How does a small helical protein grip a surface that is partly greasy and partly charged? The target here, a bacterial cyclic nucleotide-binding domain-containing protein, poses that problem. Its helices present aromatic and aliphatic side chains mixed with polar ones, while nearby loops and strands carry charges. A binder has to cover the nonpolar patches without stranding polar groups away from water.

Target sequence: MKEEFRKFMSAYPFLNADEVDIIVEHTQLKTFKKGTILLREGDIAKECYAVIRGCVREYLLKDGLERTTAFFTEGHAVNSFSSYTNQIPSKHFLECAEDCLLTVGNQSLVDEMCDRIPRLNEFIRSEVEKDAGKLQERMAAFMTSSPEERFADLQENSPNLMNRVPQHQIASYLGVTPESLSRIKKRVHTKRK

Starting binder, 63 residues: MRKFLKRLLRLLKQAIKNHVPDPEERKRLMRLYRRAKYQFDNSDDDFRIFAFIIYIFSEILEL

Here is the predicted structure of the unmutated complex.
């Protein structure tokens, strides 16, 4: 686990070897099996995660049905951002969509690492800004786009995700039934030919 | 960051007006939007503002 994590962190060009060593020494790593619930709706998020290997799904319940709001893969920070940041009950579940290797941290640890590695703070701010841009696109698409357009966008932006997670979770993300997703996939495949 | 927050607030307002048909829920969500807008205009705590926008959008998705 530690060597896999060290190699992962060494890929970030803004970190030198001493800084990577500090991060590796102070970061807790855990494995989680597929289906593990990291956070439940109504809980206050005390922990944050980063995906070293695997996929975490964020979802909420609408009329008792799951509505997937995000997938997080290697290199992404994971938390219920509203709950974690404002210490309010989460509206989302976080679930391991496959077997995962995650970092496990909290605000105090992140603050300490950012104090010791100032460029890490800039990196975190940059990553949150990318997330805001992605949310802007999703909000616009939610209001105007068809399920076919949303599928095409997901396939373009996250091409490996389609093979990594169960199809009903993809359908949930798109706001369609699994049957509708199957028809959409067939239509998109036929048009590409 | 502040550029994206401004755009998100505009989109959030549009989502409430166009995708929340129940007048009572629309009024409630508009009050939440106005709180987020006030924080944006009067604070530089961008992470907390972003988190609040996410919360409001999640409320819309539950309807």
């Amino acid at each position: 686990m530690k060597e896999e994590f060290r190699k992962f962190m060494s890929a970030y060009p803004f970190l030198n070897a001493d800084e990577v060593d500090i991060i590796v020494e102070h970061t807790q790593l855990k494995t989680f099996k597929k289906g593990t619930i990291l956070l439940r709706e109504g809980d206050i998020a005390k922990e944050c995660y980063a995906v070293i290997r695997g996929c975490v799904r964020e979802y909420l319940l609408k009329d008792g049905l799951e509505r997937t709001t995000a997938f997080f893969t290697e290199g992404h920070a994971v938390n219920s951002f509203s709950s974690y940041t404002n210490q309010i009950p989460s509206k989302h579940f976080l679930e391991c969509a496959e077997d995962c290797l995650l970092t496990v941290g909290n605000q105090s640890l992140v603050d300490e690492m950012c104090d010791r590695i100032p460029r890490l703070n800039e990196f975190i701010r940059s990553e949150v800004e990318k997330d805001a841009g992605k949310l802007q696109e999703r909000m616009a698409a939610f209001m105007t786009s068809s399920p076919e357009e949303r599928f095409a966008d997901l396939q373009e932006n996250s091409p490996n995700l389609m093979n990594r997670v169960p199809q009903h979770q993809i359908a949930s993300y798109l706001g369609v039934t699994p049957e509708s997703l199957s028809r959409i996939k067939k239509r998109v495949h036929t048009k590409r030919k | 960051m502040r550029k994206f927050l401004k755009r998100l607030l505009r989109l959030l307002k549009q989502a409430i007006k166009n995708h929340v048909p129940d007048p009572e829920e629309r009024k409630r969500l508009m009050r939440l939007y106005r709180r987020a807008k006030y924080q944006f205009d009067n604070s530089d705590d961008d992470f907390r503002i972003f988190a609040f926008i996410i919360y409001i959008f999640s409320e819309i998705l539950e309807l």

All structures and binding effects described here are computed, and none has been tested by experiment. The binder meets the target mainly through its first and third helices. Each variant is made from the best design so far, called the reference, and compared with it.

## Variant 1: positions 12 and 47

Is the variant with Leu12 to Met and Phe47 to Val worth pursuing for binding?

Prediction: No, it binds far worse. In the reference, Leu12 touches target Met139, and Phe47 rests against target Phe81, Arg125 and Val128. The variant has no reliable modelled pose. Valine may be too small to replace the ring, but either mutation could be responsible.

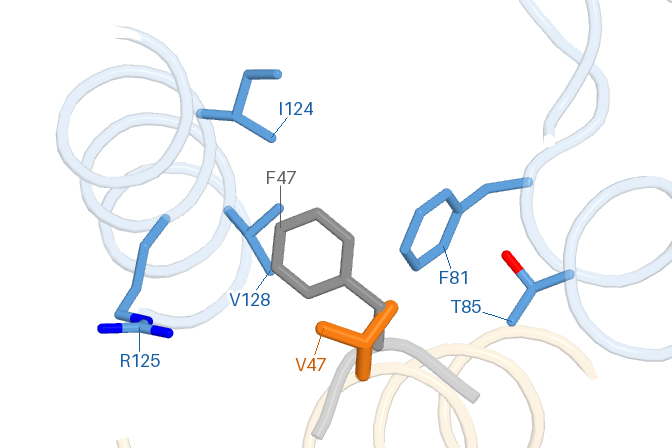
Phe47 to Val near target Phe81, Arg125 and Val128, with the old side chain gray, the new one orange and target residues blue. These views use one predicted model apiece and draw its polar contacts as dashes; the discussion ignores those that don't recur across predictions.

## Variant 2: position 47

Statement: Phe47 to Tyr would impair recognition of the target. True?

Prediction: True, recognition would be severely impaired. Tyrosine adds only a hydroxyl, yet no dependable pose emerges. The patch around target Phe81 and Val128 may lack room or a partner for that polar group.

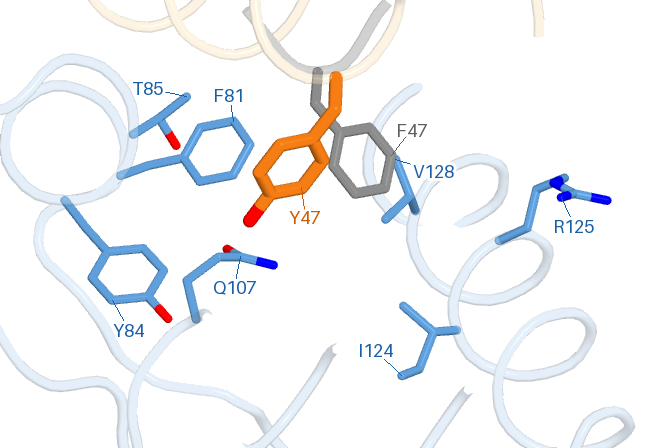
Phe47 to Tyr near target Phe81, Ile124, Arg125 and Val128.

## Variant 3: position 58

Is Ser58 to Asp a better binder, a worse binder, or equivalent?

Prediction: A better binder. Like serine, aspartate touches target Lys91 and hydrogen-bonds to target His92, and it now also packs against that histidine. A negative charge plausibly suits the neighboring lysine. This variant becomes the reference.

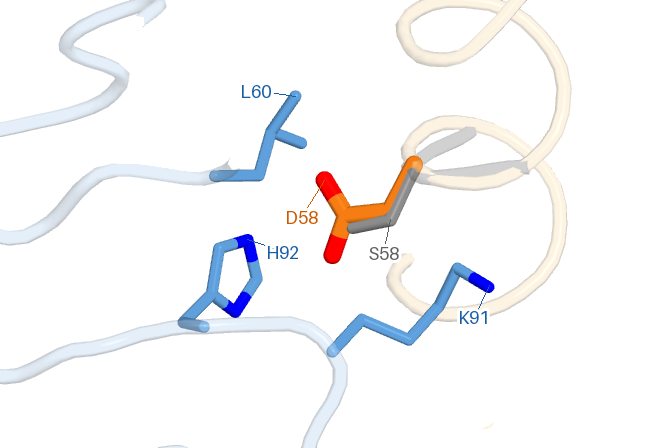
Ser58 to Asp beside target Lys91 and His92.

## Variant 4: position 4

Is binding lost with Phe4 to Ile?

Prediction: No, it is gained. Phenylalanine lies across target Glu129, Ala132 and Gly133, whereas isoleucine touches just Ala132. Meanwhile, binder Phe47 reaches target Ile124, so the smaller side chain may let the binder seat better. Ile4 is carried forward.

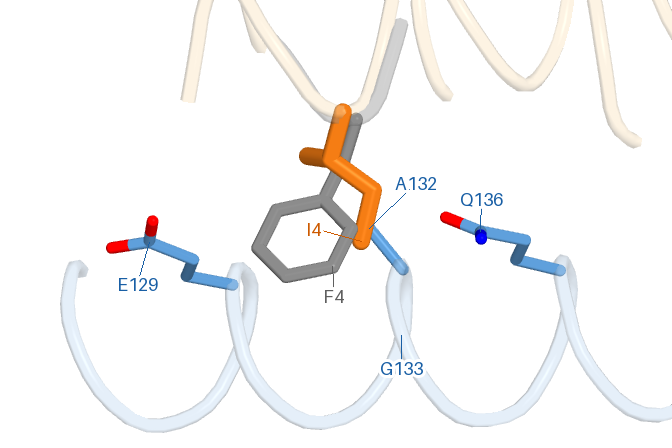
Phe4 to Ile beside target Glu129, Ala132 and Gly133.

## Variant 5: position 8

Is Leu8 to Glu positive, negative, or null for affinity?

Prediction: Negative, most likely. Leucine nestles among target Leu135, Gln136 and Met139. Glutamate hydrogen-bonds to the Gln136 backbone but gives up Leu135, and binder Phe47 loses target Ile124. The new bond probably cannot repay the cost of putting a charge in greasy surroundings.

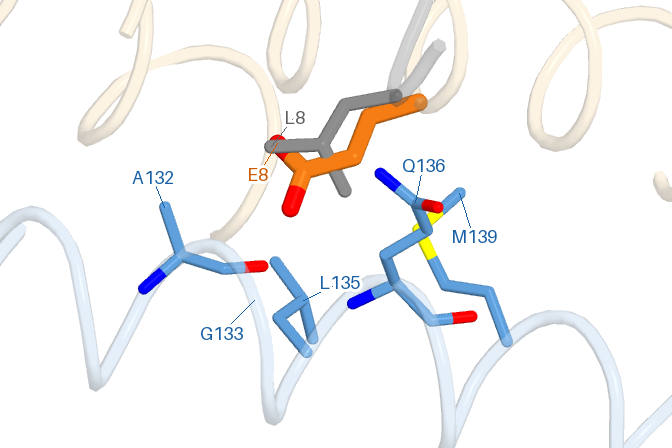
Leu8 to Glu among target Leu135, Gln136 and Met139.

## Variant 6: positions 15 and 62

Is the variant with Ala15 to Tyr and Glu62 to Asp worth pursuing for binding?

Prediction: No, it binds much worse. Ala15 touches target Phe142 and Met143; tyrosine keeps only Met143, and binder His19 loses both. Asp62 preserves the salt bridge to target Lys91 and adds a backbone hydrogen bond with target Lys62. Crowding by tyrosine seems the likelier cause, though neither mutation is tested alone.

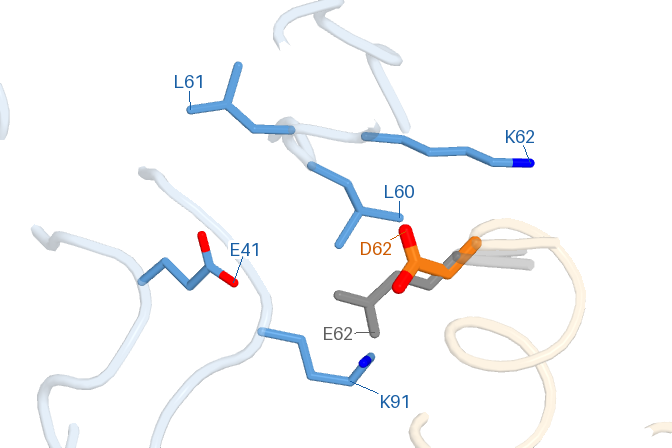
Glu62 to Asp near target Lys62 and Lys91.

## Variant 7: position 51

Statement: Ala51 to Tyr would impair recognition of the target. True?

Prediction: True, and badly so. Tyrosine touches target Phe81 and Thr85 just as alanine does, but binder Phe50 and Ile54 both lose contact with Phe81. The large ring appears to prop the third helix away from the surface.

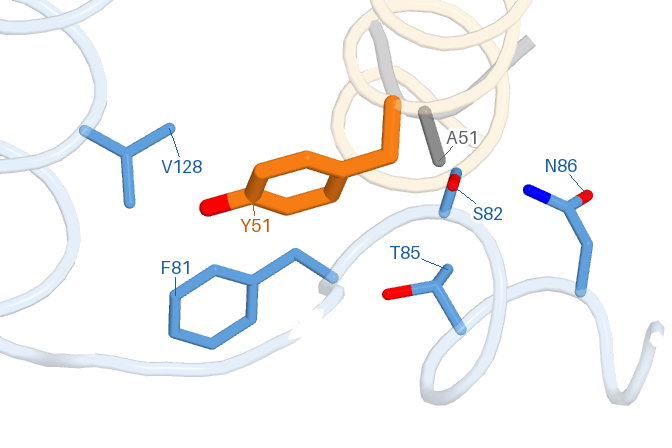
Ala51 to Tyr against target Phe81 and Thr85.

## Variant 8: position 8

Is Leu8 to Phe a better binder, a worse binder, or equivalent?

Prediction: A far worse binder. Leucine's fit against target Leu135, Gln136 and Met139 gives way to a complex that cannot be modelled with confidence. Taken with the glutamate result, this suggests that shape matters here as well as nonpolar character.

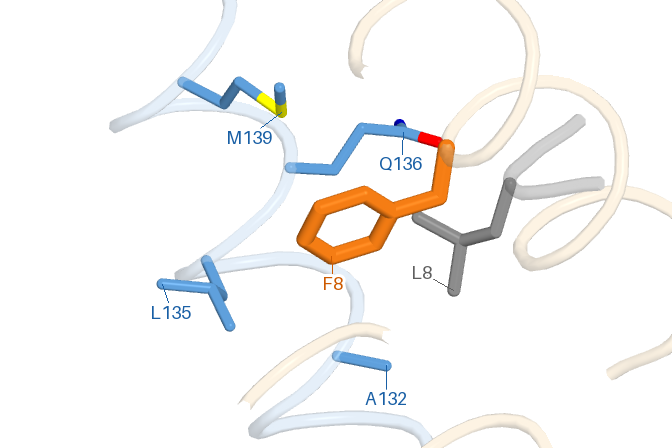
Leu8 to Phe near target Leu135, Gln136 and Met139.

## Variant 9: position 57

Is binding lost with Phe57 to Gly?

Prediction: Yes, binding declines sharply. The ring spans target Leu135, Met139 and Phe142, while glycine makes no lasting contact. Binder Leu8 also loses Met139, and binder Ile60 loses Phe142. Glycine probably leaves a cavity and may weaken the helix too.

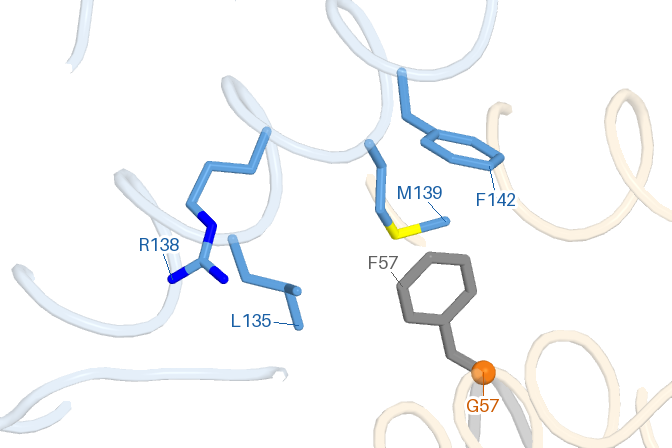
Phe57 to Gly near target Leu135, Met139 and Phe142.

## Variant 10: positions 58 and 59

Is Asp58 to Asn together with Glu59 to Asp positive, negative, or null for affinity?

Prediction: Negative, most likely. Asn58 hydrogen-bonds to target His92 but no longer touches target Lys91, while the shorter Asp59 retains the salt bridge to that lysine. Losing a negative charge there could explain the decline, but the two effects cannot be separated.

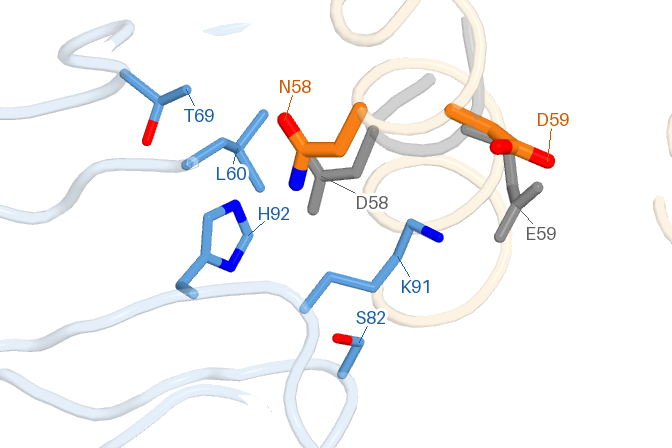
Asp58 to Asn and Glu59 to Asp beside target Lys91 and His92.

## Variant 11: position 1

Is the Met1 to Asn variant worth pursuing for binding?

Prediction: No, it binds far worse. Methionine packs against target Glu129 and Ala132 and forms a backbone hydrogen bond with Glu129. Asparagine keeps only the Glu129 packing, and the distant binder residues Phe47 and Asp58 lose contacts too. This terminal residue may help position the whole binder.

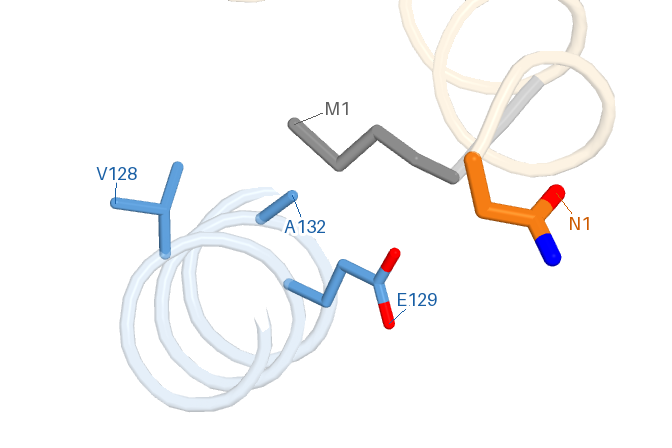
Met1 to Asn beside target Glu129 and Ala132.

## Variant 12: position 61

Statement: binder Leu61 to Asp would impair recognition of the target. True?

Prediction: Not true; recognition stays about steady. Packing against target Phe142 is replaced by a salt bridge to target Arg138, which also pairs with binder Asp58. The gain and loss seem to cancel, and the reference keeps leucine.

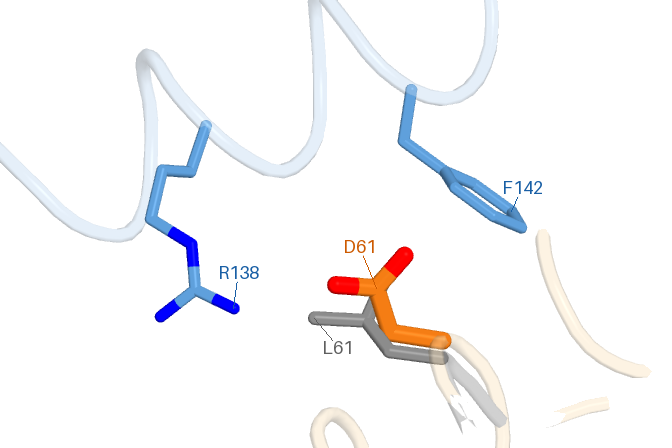
Leu61 to Asp near target Arg138 and Phe142, with the old binder laid onto the new pose.

## Variant 13: position 48

Is Arg48 to Lys a better binder, a worse binder, or equivalent?

Prediction: Roughly equivalent. Arginine packs against target Asn86 and hydrogen-bonds to it; with lysine, a backbone hydrogen bond links the two positions. Either long, positive side chain seems acceptable, and Arg48 stays.

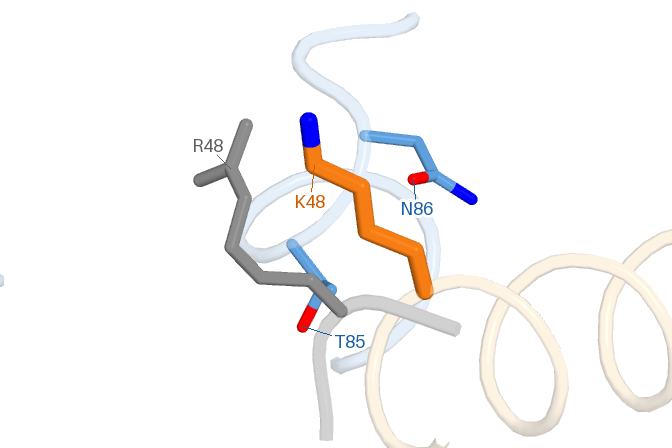
Arg48 to Lys beside target Thr85 and Asn86.

## Variant 14: positions 15 and 52

Is binding lost with Ala15 to Ile and Phe52 to Asn?

Prediction: No, it is gained. Isoleucine keeps alanine's contacts with target Phe142 and Met143 and extends to Met139. Phe52 only grazes target Asn86, whereas Asn52 hydrogen-bonds to it. Each new side chain matches its surroundings, so either or both may contribute. Both enter the reference.

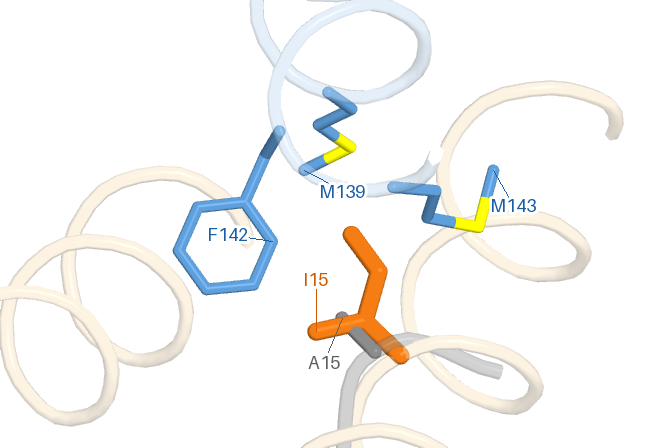
Ala15 to Ile against target Met139, Phe142 and Met143.

## Variant 15: position 55

Is Tyr55 to Asp positive, negative, or null for affinity?

Prediction: Negative, most likely. Tyrosine lies against target Ile88 and Lys91. Aspartate forms a salt bridge with Lys91 but loses Ile88, and binder Glu62 loses its own bridge to the lysine. The variant apparently sacrifices packing merely to swap one ion pair for another.

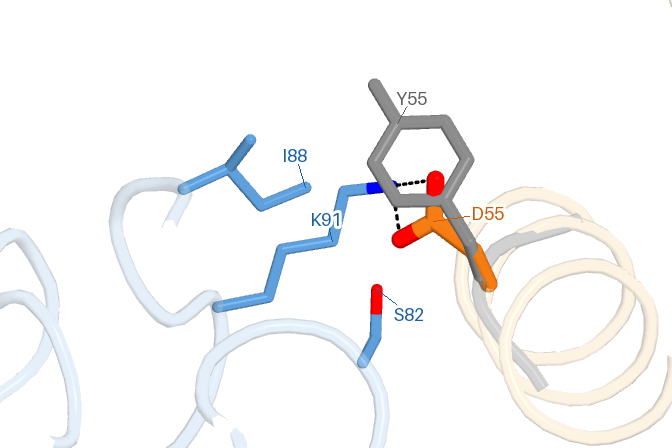
Tyr55 to Asp near target Ile88 and Lys91.

## Variant 16: positions 46 and 57

Is the variant with Asp46 to Ile and Phe57 to Leu worth pursuing for binding?

Prediction: No, it binds much worse. Asp46 has no stable target contact, and isoleucine merely brushes target Arg125. Phe57 reaches target Leu135, Arg138, Met139 and Phe142, but leucine holds only Met139, and binder Ile15 and His19 also lose Phe142. The glycine result points toward the missing ring, although Ile46 may share the blame.

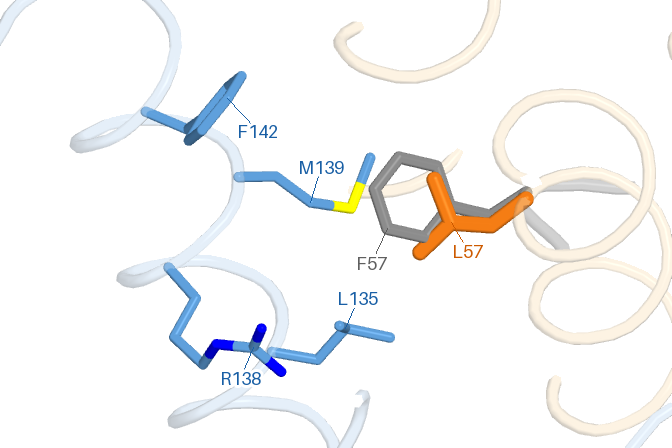
Phe57 to Leu near target Leu135, Arg138, Met139 and Phe142.

## Variant 17: position 19

Statement: His19 to Gln would impair recognition of the target. True?

Prediction: Not true; recognition is about the same. Histidine touches target Phe142 and Met143, and glutamine retains Phe142. The lost contact may matter little because binder Ile15 also covers Met143. His19 stays.

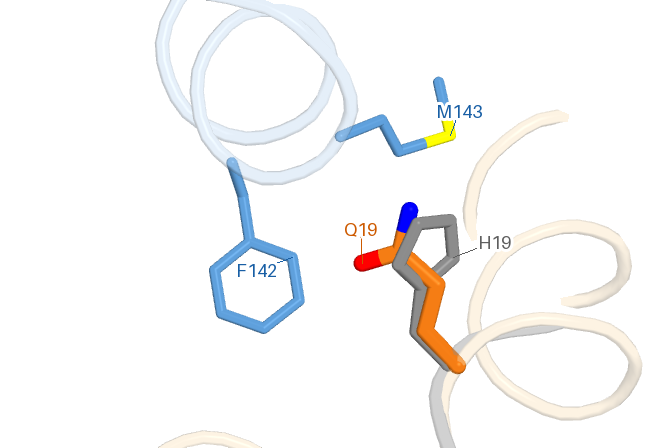
His19 to Gln beside target Phe142 and Met143.

## Variant 18: position 62

Is Glu62 to Ala a better binder, a worse binder, or equivalent?

Prediction: About equivalent. Glutamate forms a salt bridge with target Lys91 but sits near the like charge of target Glu41. Alanine, which only skims target Leu60 and Lys62, removes both attraction and repulsion, perhaps evenly. The reference is unchanged.

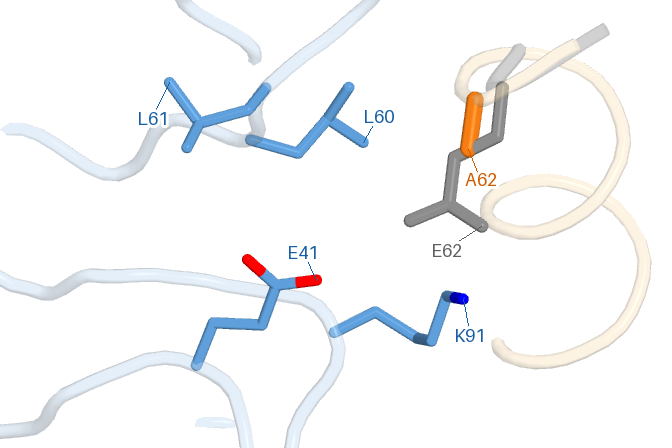
Glu62 to Ala near target Glu41, Leu60 and Lys91.

## What this target wants

The best design is variant 14, which carries Phe4 to Ile, Ala15 to Ile, Phe52 to Asn and Ser58 to Asp. It has a confidently modelled interface and is predicted to bind far better than the starting design.

Final binder: MRKILKRLLRLLKQIIKNHVPDPEERKRLMRLYRRAKYQFDNSDDDFRIFANIIYIFDEILEL

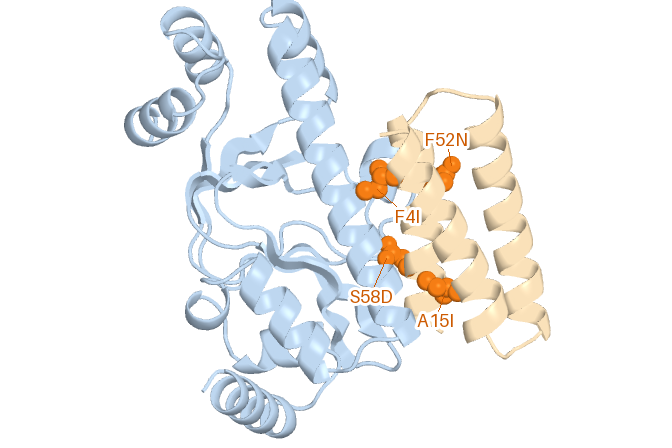
The whole final complex, with the target pale blue, the binder pale orange and side chains that differ from the start as orange spheres.

The predictions favor a nonpolar core with closely fitted side chains. On the binder's third helix, that means phenylalanine at 47 against target Phe81 and Val128, phenylalanine at 57 against target Leu135, Met139 and Phe142, and a small alanine at 51. Binder Phe50 and Ile54 also cover target Phe81, though neither is mutated here. Along the first helix, the predictions favor methionine at the preceding position 1, isoleucine at 4 and leucine at 8.

Around that core, they favor aspartate at 58 beside target Lys91 and His92, tyrosine at 55 against target Ile88, and, as a pair, isoleucine at 15 and asparagine at 52. Binder positions 19, 48, 61 and 62 tolerate the replacements tried. The changes to avoid, by these predictions, are large rings at 8 or 51, a hydroxyl on the ring at 47, loss of the ring at 57, and polar replacements at 1, 8 or 55, even when they bring a new hydrogen bond or salt bridge.